Client: The target, a DUF960 domain-containing protein from Eubacteriales, mixes acidic and basic side chains with exposed tyrosines and aliphatic groups. How does an antibody Fv cover the greasy parts while satisfying the charges?

The target: MFDKTKYLTRGVQEQLTIPLQRALWEMIDLLTIEKDYLQIFELTQISESQIHILHRQEVPGFSSELSIHGNLQKEKLKIYVIDDGDYSTMLLAEEY

The starting Fv: VH: QITLKESGPTLVKPTQTLTLTCTVSGFSRTRYEVHWIRQPPGKALEWLGVIRINGKKYYNAAFMSRLTITKDNSKNQVVLTMNNMDPVDTATYYCARLDSINPSKHYWGQGTLVTVSS VL: DIQMTQSPSSLSASVGDRVTITCKASQDIYDDLAWYQQKPGKAPKLLIYDADERATGVPDRFSGSGYGTDFTFTISSLQPEDIATYFCQQYFSLPYTFGQGTKLEIK

In silico complex, binder last:
Amino acid sequence: MFDKTKYLTRGVQEQLTIPLQRALWEMIDLLTIEKDYLQIFELTQISESQIHILHRQEVPGFSSELSIHGNLQKEKLKIYVIDDGDYSTMLLAEEY
Amino acid sequence: QITLKESGPTLVKPTQTLTLTCTVSGFSRTRYEVHWIRQPPGKALEWLGVIRINGKKYYNAAFMSRLTITKDNSKNQVVLTMNNMDPVDTATYYCARLDSINPSKHYWGQGTLVTVSS
Amino acid sequence: DIQMTQSPSSLSASVGDRVTITCKASQDIYDDLAWYQQKPGKAPKLLIYDADERATGVPDRFSGSGYGTDFTFTISSLQPEDIATYFCQQYFSLPYTFGQGTKLEIK
């Protein structure tokens, strides 16, 4: 799961820097538990230079939080990464 | 428009197996999952299980020894099978699309009352 | 499993009153909480999702608030057609769980 062709939407390209996109993919790769097909990321700008990231999945239940340096164009952003079997797609929740 | 409809027997005897069919209609088949929920008369809703869009199944631990959920893609049907029915299993049974991806758009069937008695 | 504890279990109020119902989760569910209205013999109707967002077509008198473990549902001015049972649901993780419901009556 999450081991085949990776796609992203125009919204992700416009809203997330490439380093931030890579960080989200890496957080999925670092999971040691069974991966759900739906990975959820909630990004919040918490200062001028820090982004808070909440990474979670519904089953098995998992949540993890961290902060990184960076800037979002919006104060808050919700990202889905969905595995469809043949490929995975990173998208804004609003694009679903 | 997406709709869900439960069908099956409304009366089941104790120890028998309940089989309910959820028929899904509409244009959006590939981006939703089907949940089964029940509500005993005058009591809270109880989540029974789900078949995810990738075909993976999850069951409420309280019922998992008696539950099977299967999907027939050719008929747009999701089937709930519950073994060894007891009078305490009397409830209205619903199938629903409760996608966490799109929480603003939940779709419930009308529900079907199943009575378990001799 | 995440337990959802709802209060009160029943409530009697007059038309025009402000009604408040609370729901408490046994662990942090962030804002993954929905509020439903259910009338006798009917399927649940979604009113509020993501703790504070009104579903399409839901009147402004219905609102929600909260984050984490403590959530509040409010009807700002009770109408006769609001007689129903109201309950919360978490969708943070499986199994999804529901509050036991609050039966709302007009006195």
């Amino acid at each position: 799961m999450f081991d085949k062709t990776k796609y992203l939407t125009r919204g992700v390209q416009e809203q997330l820097t490439i380093p931030l996109q890579r960080a989200l993919w890496e957080m999925i790769d670092l999971l040691t538990i069974e991966k759900d097909y739906l990975q959820i990321f909630e990004l919040t700008q918490i200062s001028e230079s820090q982004i808070h990231i909440l990474h979670r999945q519904e089953v098995p239940g998992f949540s993890s939080e961290l902060s990184i340096h960076g800037n979002l164009q919006k104060e808050k952003l919700k990202i889905y990464v969905i595995d469809d079997g043949d490929y995975s797609t990173m998208l804004l929740a609003e694009e679903y | 428009q997406i709709t869900l409809k439960e069908s099956g027997p409304t009366l089941v005897k104790p120890t028998q197996t309940l089989t309910l069919t959820c028929t899904v209609s509409g244009f959006s088949r590939t981006r939703y999952e089907v949940h089964w929920i029940r509500q005993p008369p005058g009591k809270a809703l109880e989540w029974l299980g789900v078949i995810r869009i990738n075909g993976k199944k999850y069951y409420n631990a309280a019922f998992m020894s008696r539950l099977t959920i299967t999907k027939d893609n050719s008929k747009n049907q999701v089937v709930l099978t519950m073994n060894n029915m007891d009078p305490v299993d009397t409830a209205t049974y619903y199938c629903a699309r409760l996608d966490s991806i799109n929480p603003s758009k939940h779709y419930w069937g009308q529900g079907t009352l199943v009575t378990v008695s001799s | 499993d995440i337990q959802m504890t709802q209060s009160p279990s029943s409530l009697s109020a007059s038309v025009g009153d402000r009604v408040t119902i609370t729901c408490k989760a046994s662990q942090d569910i962030y804002d993954d909480l929905a509020w439903y209205q259910q009338k006798p013999g009917k399927a649940p109707k979604l009113l509020i999702y993501d703790a504070d967002e009104r579903a399409t077509g839901v009147p402004d008198r219905f609102s929600g608030s909260g984050y984490g473990t403590d959530f509040t549902f409010t009807i700002s001015s009770l109408q006769p057609e609001d007689i129903a049972t109201y309950f919360c649901q978490q969708y943070f993780s499986l199994p999804y769980t529901f509050g036991q419901g609050t039966k709302l009556e007009i006195k």

Consultant: Every structure and outcome here is a computed prediction, untested by experiment. H: and L: mark the binder's heavy and light chains, target residues have no prefix, and numbering runs sequentially along each chain.

Client: Does H:Ser100Asp favour binding or disfavour it?

Consultant: It is predicted to disfavour it strongly. This CDR-H3 serine hydrogen-bonds to Glu58. Aspartate gains a salt bridge to Arg56 but puts negative charge beside Glu58, which loses its backbone hydrogen bond with L:Leu94. Repulsion probably outweighs the new pairing.

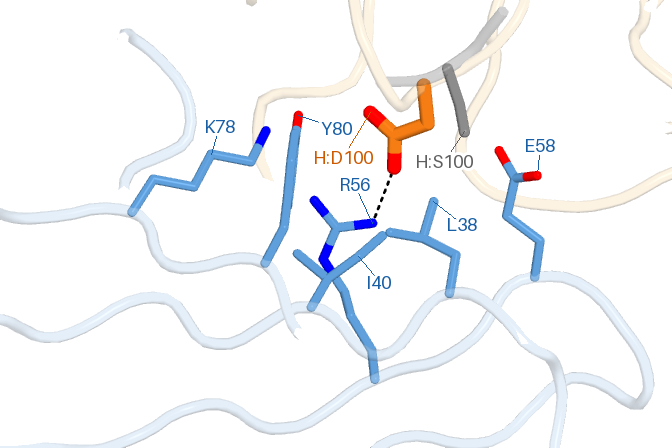
H:Ser100Asp near Arg56 and Glu58, with the old side chain gray, the new one orange and target residues blue. Throughout, dashed lines are the polar contacts of just the one model drawn; a bond that most other predictions lack is treated as absent in the text.

Client: How does H:Ile53Pro + H:Ser100Phe + L:Asp32Glu alter recognition?

Consultant: Predicted recognition worsens sharply. The original residues touch Tyr37, Glu58 and Arg56 respectively. The variant has no reliable placement, so contacts cannot show which mutation hurts.

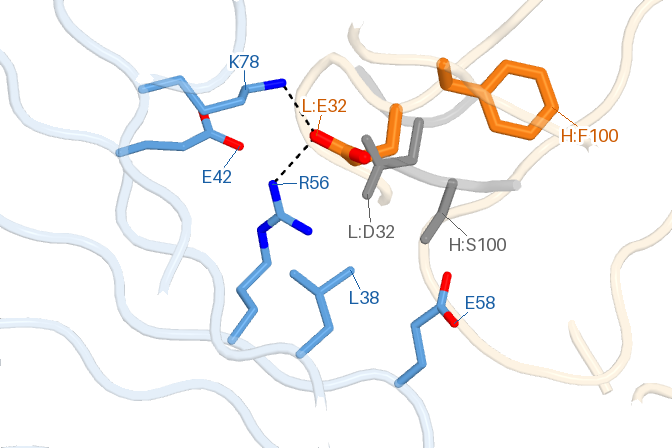
L:Asp32Glu and H:Ser100Phe with Glu42, Arg56 and Glu58.

Client: Does H:Asn102His make a better or a worse binder?

Consultant: Neither; it is predicted to stay comparable. Both side chains rest against Tyr96, apparently about equally well. The starting design remains the incumbent.

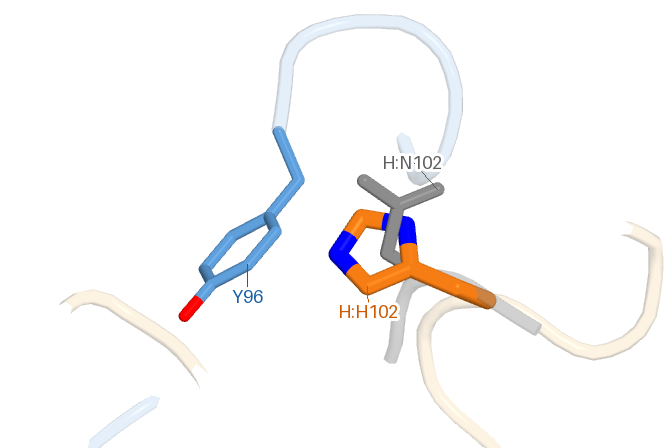
H:Asn102His beside Tyr96.

Client: Is H:Ile101Pro + H:Pro103Arg a gain or a loss for binding?

Consultant: A predicted gain, and the new incumbent. Proline keeps isoleucine's packing against Leu38, Tyr80 and Tyr96 but gives up a backbone hydrogen bond to Tyr80. H:103, previously without a lasting contact, now hydrogen-bonds to Tyr80, despite lying near positive Lys78. That bond or a reshaped CDR-H3 may help; this trial cannot separate them.

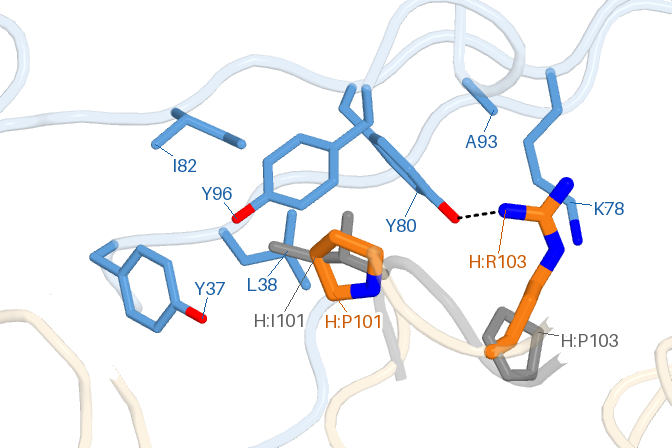
H:Ile101Pro + H:Pro103Arg with Leu38, Lys78, Tyr80 and Tyr96.

Client: Does L:Leu94Tyr favour binding or disfavour it?

Consultant: It disfavours it, by prediction. This CDR-L3 leucine touches Val59 and makes the backbone bond to Glu58. Tyrosine lies against both but loses that bond, a cost that new contacts elsewhere seemingly fail to repay.

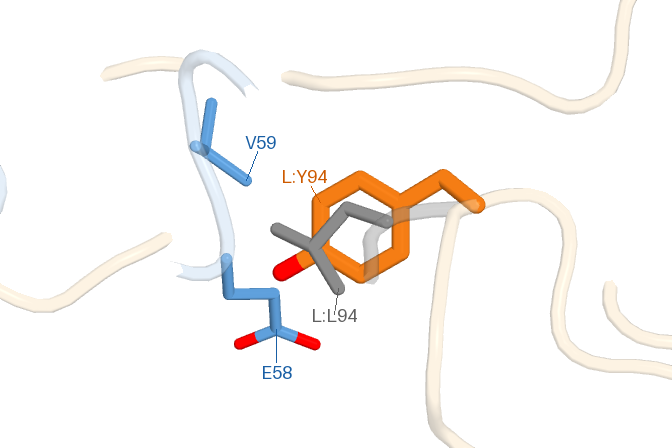
L:Leu94Tyr beside Glu58 and Val59.

Client: What does H:Pro101Glu + L:Tyr30Arg + L:Asp32Gln do to recognition?

Consultant: Modelled recognition becomes far worse, with no dependable pose. Plausible costs include putting charge on proline's hydrophobic patch, removing the tyrosine that meets Leu54 and Glu65, and neutralising the partner of Arg56 and Lys78.

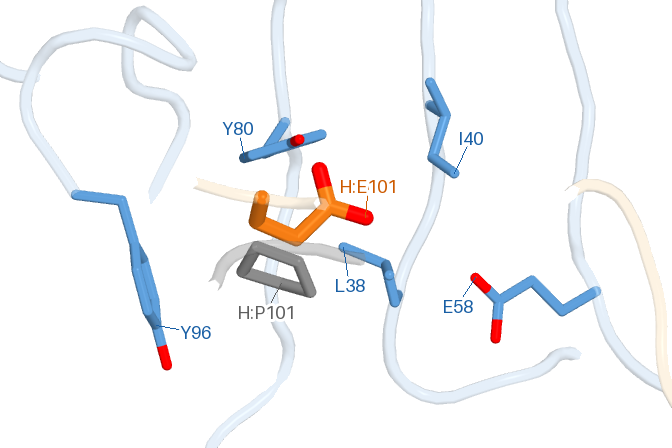
H:Pro101Glu laid onto the earlier design's pose, near Leu38, Tyr80 and Tyr96.

Client: Is the binder better or worse with H:Arg52Leu + H:Pro101Leu?

Consultant: Far worse, the predictions say, and its position is uncertain. Leucine cannot replace the salt bridges from H:Arg52 in CDR-H2 to Asp36 and Glu58. I suspect that loss, although replacing proline could also disturb CDR-H3.

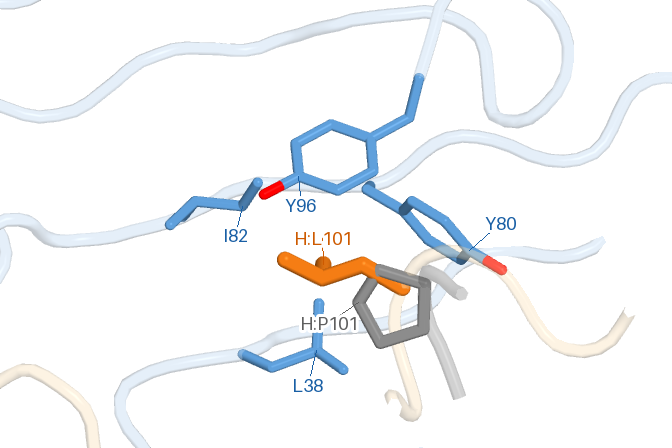
H:Pro101Leu with Leu38, Tyr80, Ile82 and Tyr96.

Client: Would you call H:Ile53Arg a gain or a loss?

Consultant: A computed gain, which is carried forward. Isoleucine only packs against Tyr37. Arginine's long stem preserves that contact, while its charged tip adds a salt bridge to Asp84 and a hydrogen bond to Tyr96, probably explaining the improvement.

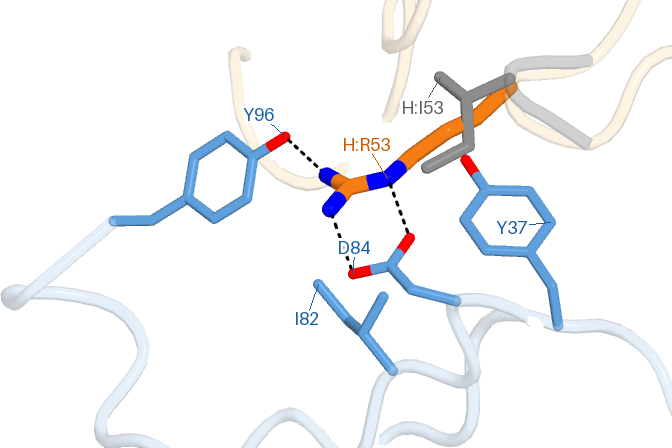
H:Ile53Arg with Tyr37, Asp84 and Tyr96.

Client: Is binding favoured or disfavoured by H:Asn102His + L:Leu94Tyr?

Consultant: Disfavoured, in the model. The binder shifts, and H:102 moves from Tyr96 to Tyr80. The backbone bond from L:94 to Glu58 disappears, as does the bond from H:Arg53 to Tyr96; both losses may contribute.

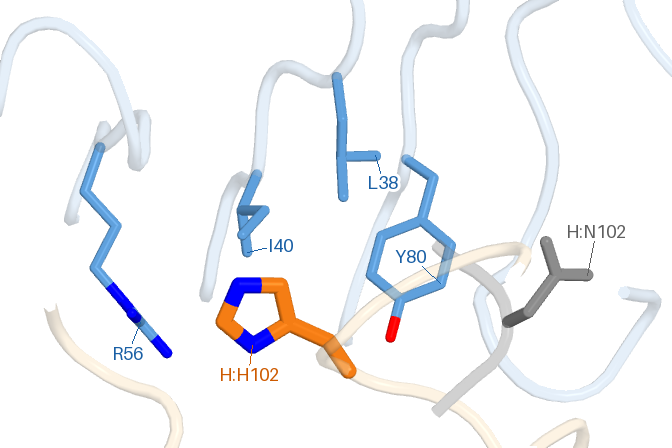
H:Asn102His near Leu38 and Tyr80, with the old binder laid onto the new pose.

Client: How does L:Leu94Tyr alone alter this incumbent's recognition?

Consultant: Predicted recognition worsens. Tyrosine again trades the Glu58 backbone bond for packing, and both H:Pro101 and H:Arg103 lose contact with Tyr80. The larger ring may change how CDR-H3 sits.

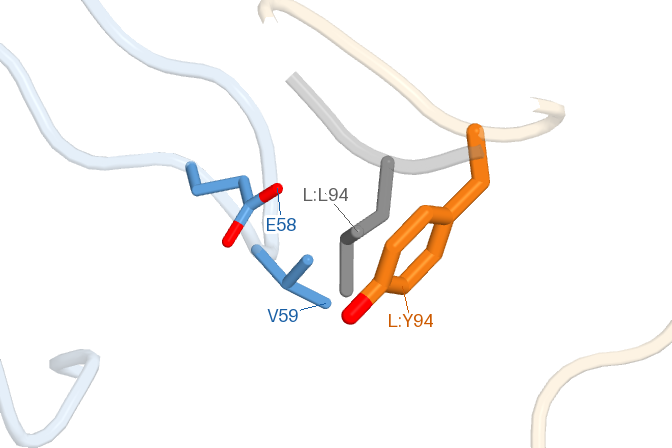
L:Leu94Tyr with Glu58 and Val59.

Client: Does H:Arg53Met + H:Asp99Leu + L:Tyr30His give a better or a worse binder?

Consultant: A much worse one is predicted, without a trustworthy pose. Methionine cannot form the Asp84 salt bridge, and histidine may not reproduce tyrosine's contacts with Leu54 and Glu65. H:Asp99 only grazes Tyr96, but its replacement could matter too.

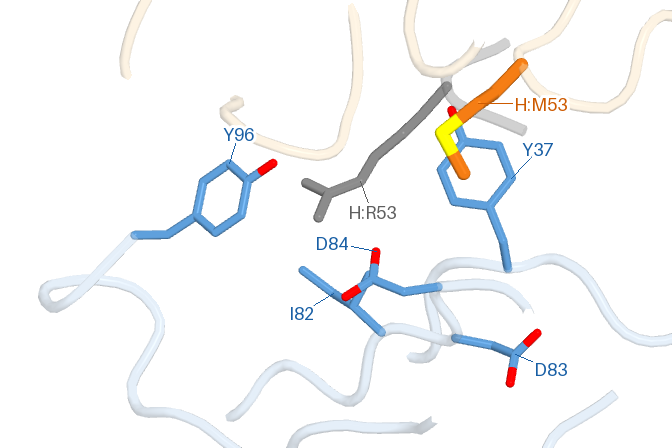
H:Arg53Met with Tyr37, Asp84 and Tyr96.

Client: Is H:Arg31Lys + H:Arg103Pro a gain or a loss?

Consultant: A predicted loss. H:Arg31 in CDR-H1 pairs with Asp84 and hydrogen-bonds to Tyr87, whereas lysine scarcely reaches Asp84. Proline at H:103 drops the Tyr80 bond. Arginine's reach and multiple hydrogen-bond donors may matter at either position.

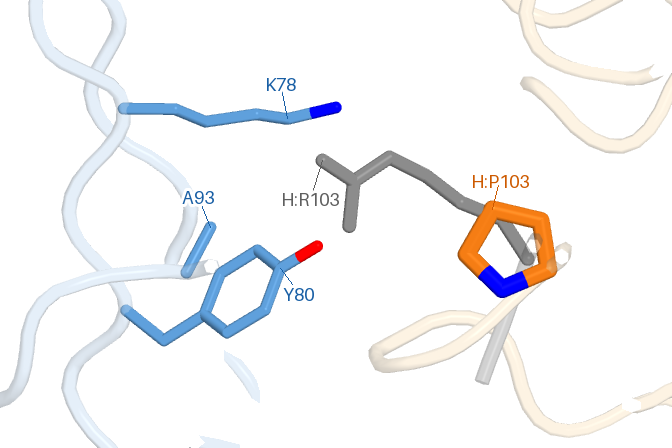
H:Arg103Pro with Lys78, Tyr80 and Ala93.

Client: Does H:Arg52Lys + H:Arg53Gln favour binding or disfavour it?

Consultant: It heavily disfavours predicted binding. Lysine retains the Glu58 salt bridge but loses Asp36 and Tyr37. Glutamine retains Tyr37 but loses Asp84 and Tyr96. Giving up two acidic partners together is a likely cause, and H:Ser100 also releases Glu58.

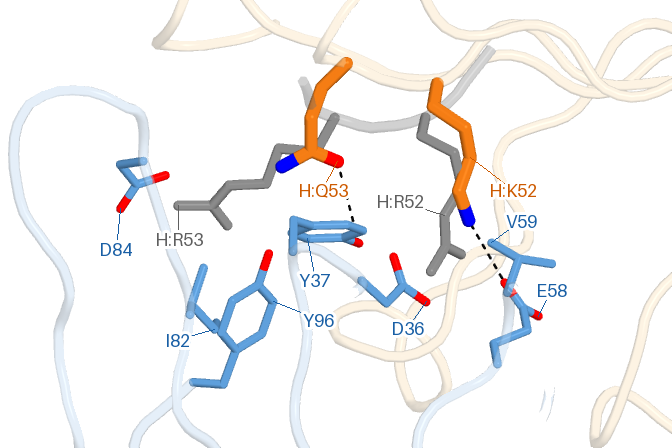
H:Arg52Lys + H:Arg53Gln with Asp36, Tyr37, Glu58 and Asp84.

Client: How does recognition respond to H:Arg52Ser + H:Arg53Trp + L:Leu94Tyr?

Consultant: It worsens greatly in the prediction. The Fv adopts a different pose, with serine against Ile46, tryptophan along Gln45 to Glu48, and tyrosine at Gln50 and Ser67. Without the two arginines, the acidic loops presumably no longer hold it in place.

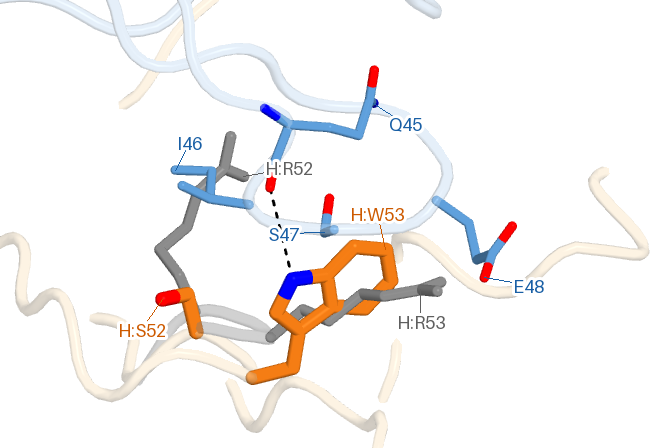
H:Arg52Ser and H:Arg53Trp near Gln45 to Glu48, with the old binder laid onto the new pose.

Client: Does H:Ser100Lys + H:Asn102His + L:Leu94Tyr make the binder better or worse?

Consultant: Better, by prediction, and it becomes the incumbent. Lysine replaces serine's hydrogen bond to Glu58 with a salt bridge and lays its stem against Leu38 and Ile40, although positive Arg56 is close. Histidine touches and hydrogen-bonds to Tyr96, while tyrosine covers Glu58 and Val59. Those two mutations without lysine worsen the same incumbent, so lysine makes the difference in this combination.

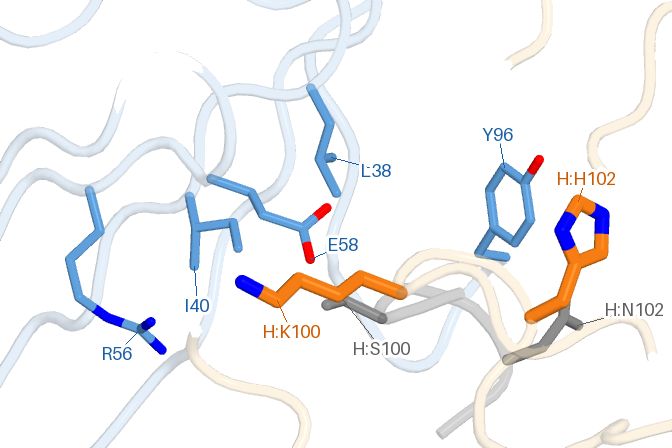
H:Ser100Lys and H:Asn102His with Leu38, Ile40, Glu58 and Tyr96.

Client: Does binding gain or lose from H:Asp99Met + H:Pro101Tyr + H:His102Ile?

Consultant: It is expected to lose. Methionine settles against Tyr37 and tyrosine extends the packing to Ile82, but isoleucine cannot keep histidine's hydrogen bond to Tyr96. Extra hydrophobic contact perhaps fails to compensate for that bond or for proline's rigidity.

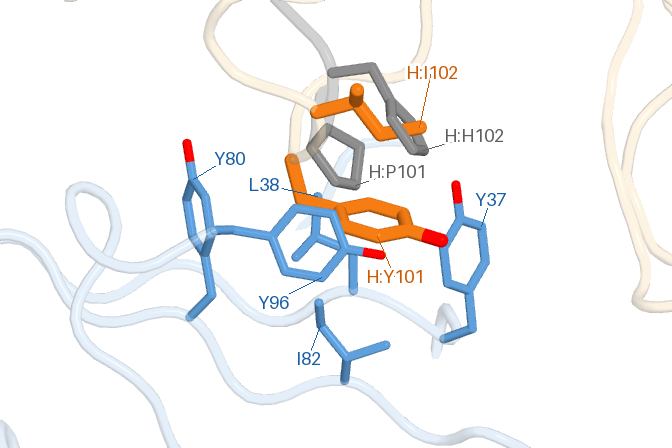
H:Pro101Tyr and H:His102Ile with Tyr37, Tyr80, Ile82 and Tyr96.

Client: Does H:Arg53Gln favour binding or disfavour it?

Consultant: Neither, the predictions suggest, so arginine stays. In this incumbent it only leans on Tyr37, without its earlier bonds to Asp84 and Tyr96. Glutamine keeps that packing and hydrogen-bonds to Tyr37, so the charge seems dispensable here.

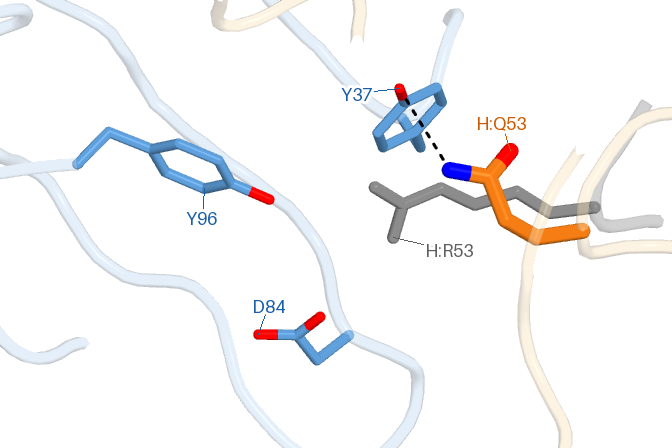
H:Arg53Gln with Tyr37, Asp84 and Tyr96.

Client: Which design is best overall?

Consultant: The one carrying H:Ile53Arg + H:Ser100Lys + H:Ile101Pro + H:Asn102His + H:Pro103Arg + L:Leu94Tyr. It is predicted to be far better than the start, with a confidently modelled interface.

Its sequence: VH: QITLKESGPTLVKPTQTLTLTCTVSGFSRTRYEVHWIRQPPGKALEWLGVIRRNGKKYYNAAFMSRLTITKDNSKNQVVLTMNNMDPVDTATYYCARLDKPHRSKHYWGQGTLVTVSS VL: DIQMTQSPSSLSASVGDRVTITCKASQDIYDDLAWYQQKPGKAPKLLIYDADERATGVPDRFSGSGYGTDFTFTISSLQPEDIATYFCQQYFSYPYTFGQGTKLEIK

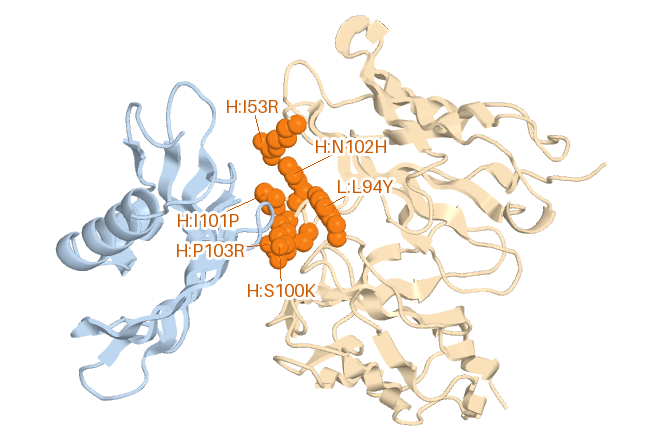
The whole final complex, with the target pale blue, the binder pale orange and side chains that differ from the start as orange spheres.

Client: What does this target want from a binder?

Consultant: The predictions favour positive side chains facing its acidic loops: H:Arg52 spanning Asp36 and Glu58, and H:Lys100 pairing with Glu58 while covering Leu38 and Ile40. They favour compact H:Pro101 on the hydrophobic patch, with hydrogen bonds from H:His102 to Tyr96 and H:Arg103 to Tyr80, though those gains come only in combinations. H:53 suits a long polar residue against Tyr37, either arginine or glutamine in the final setting.

The favoured design also keeps light-chain aspartates facing Arg56 and Lys78, and L:Tyr30 against Leu54, although no trial isolates their value. The predictions argue against aspartate beside Glu58, replacing both CDR-H2 arginines, loading CDR-H3 with bulky hydrophobic residues, and introducing L:Tyr94 without the accompanying H:Lys100 and H:His102.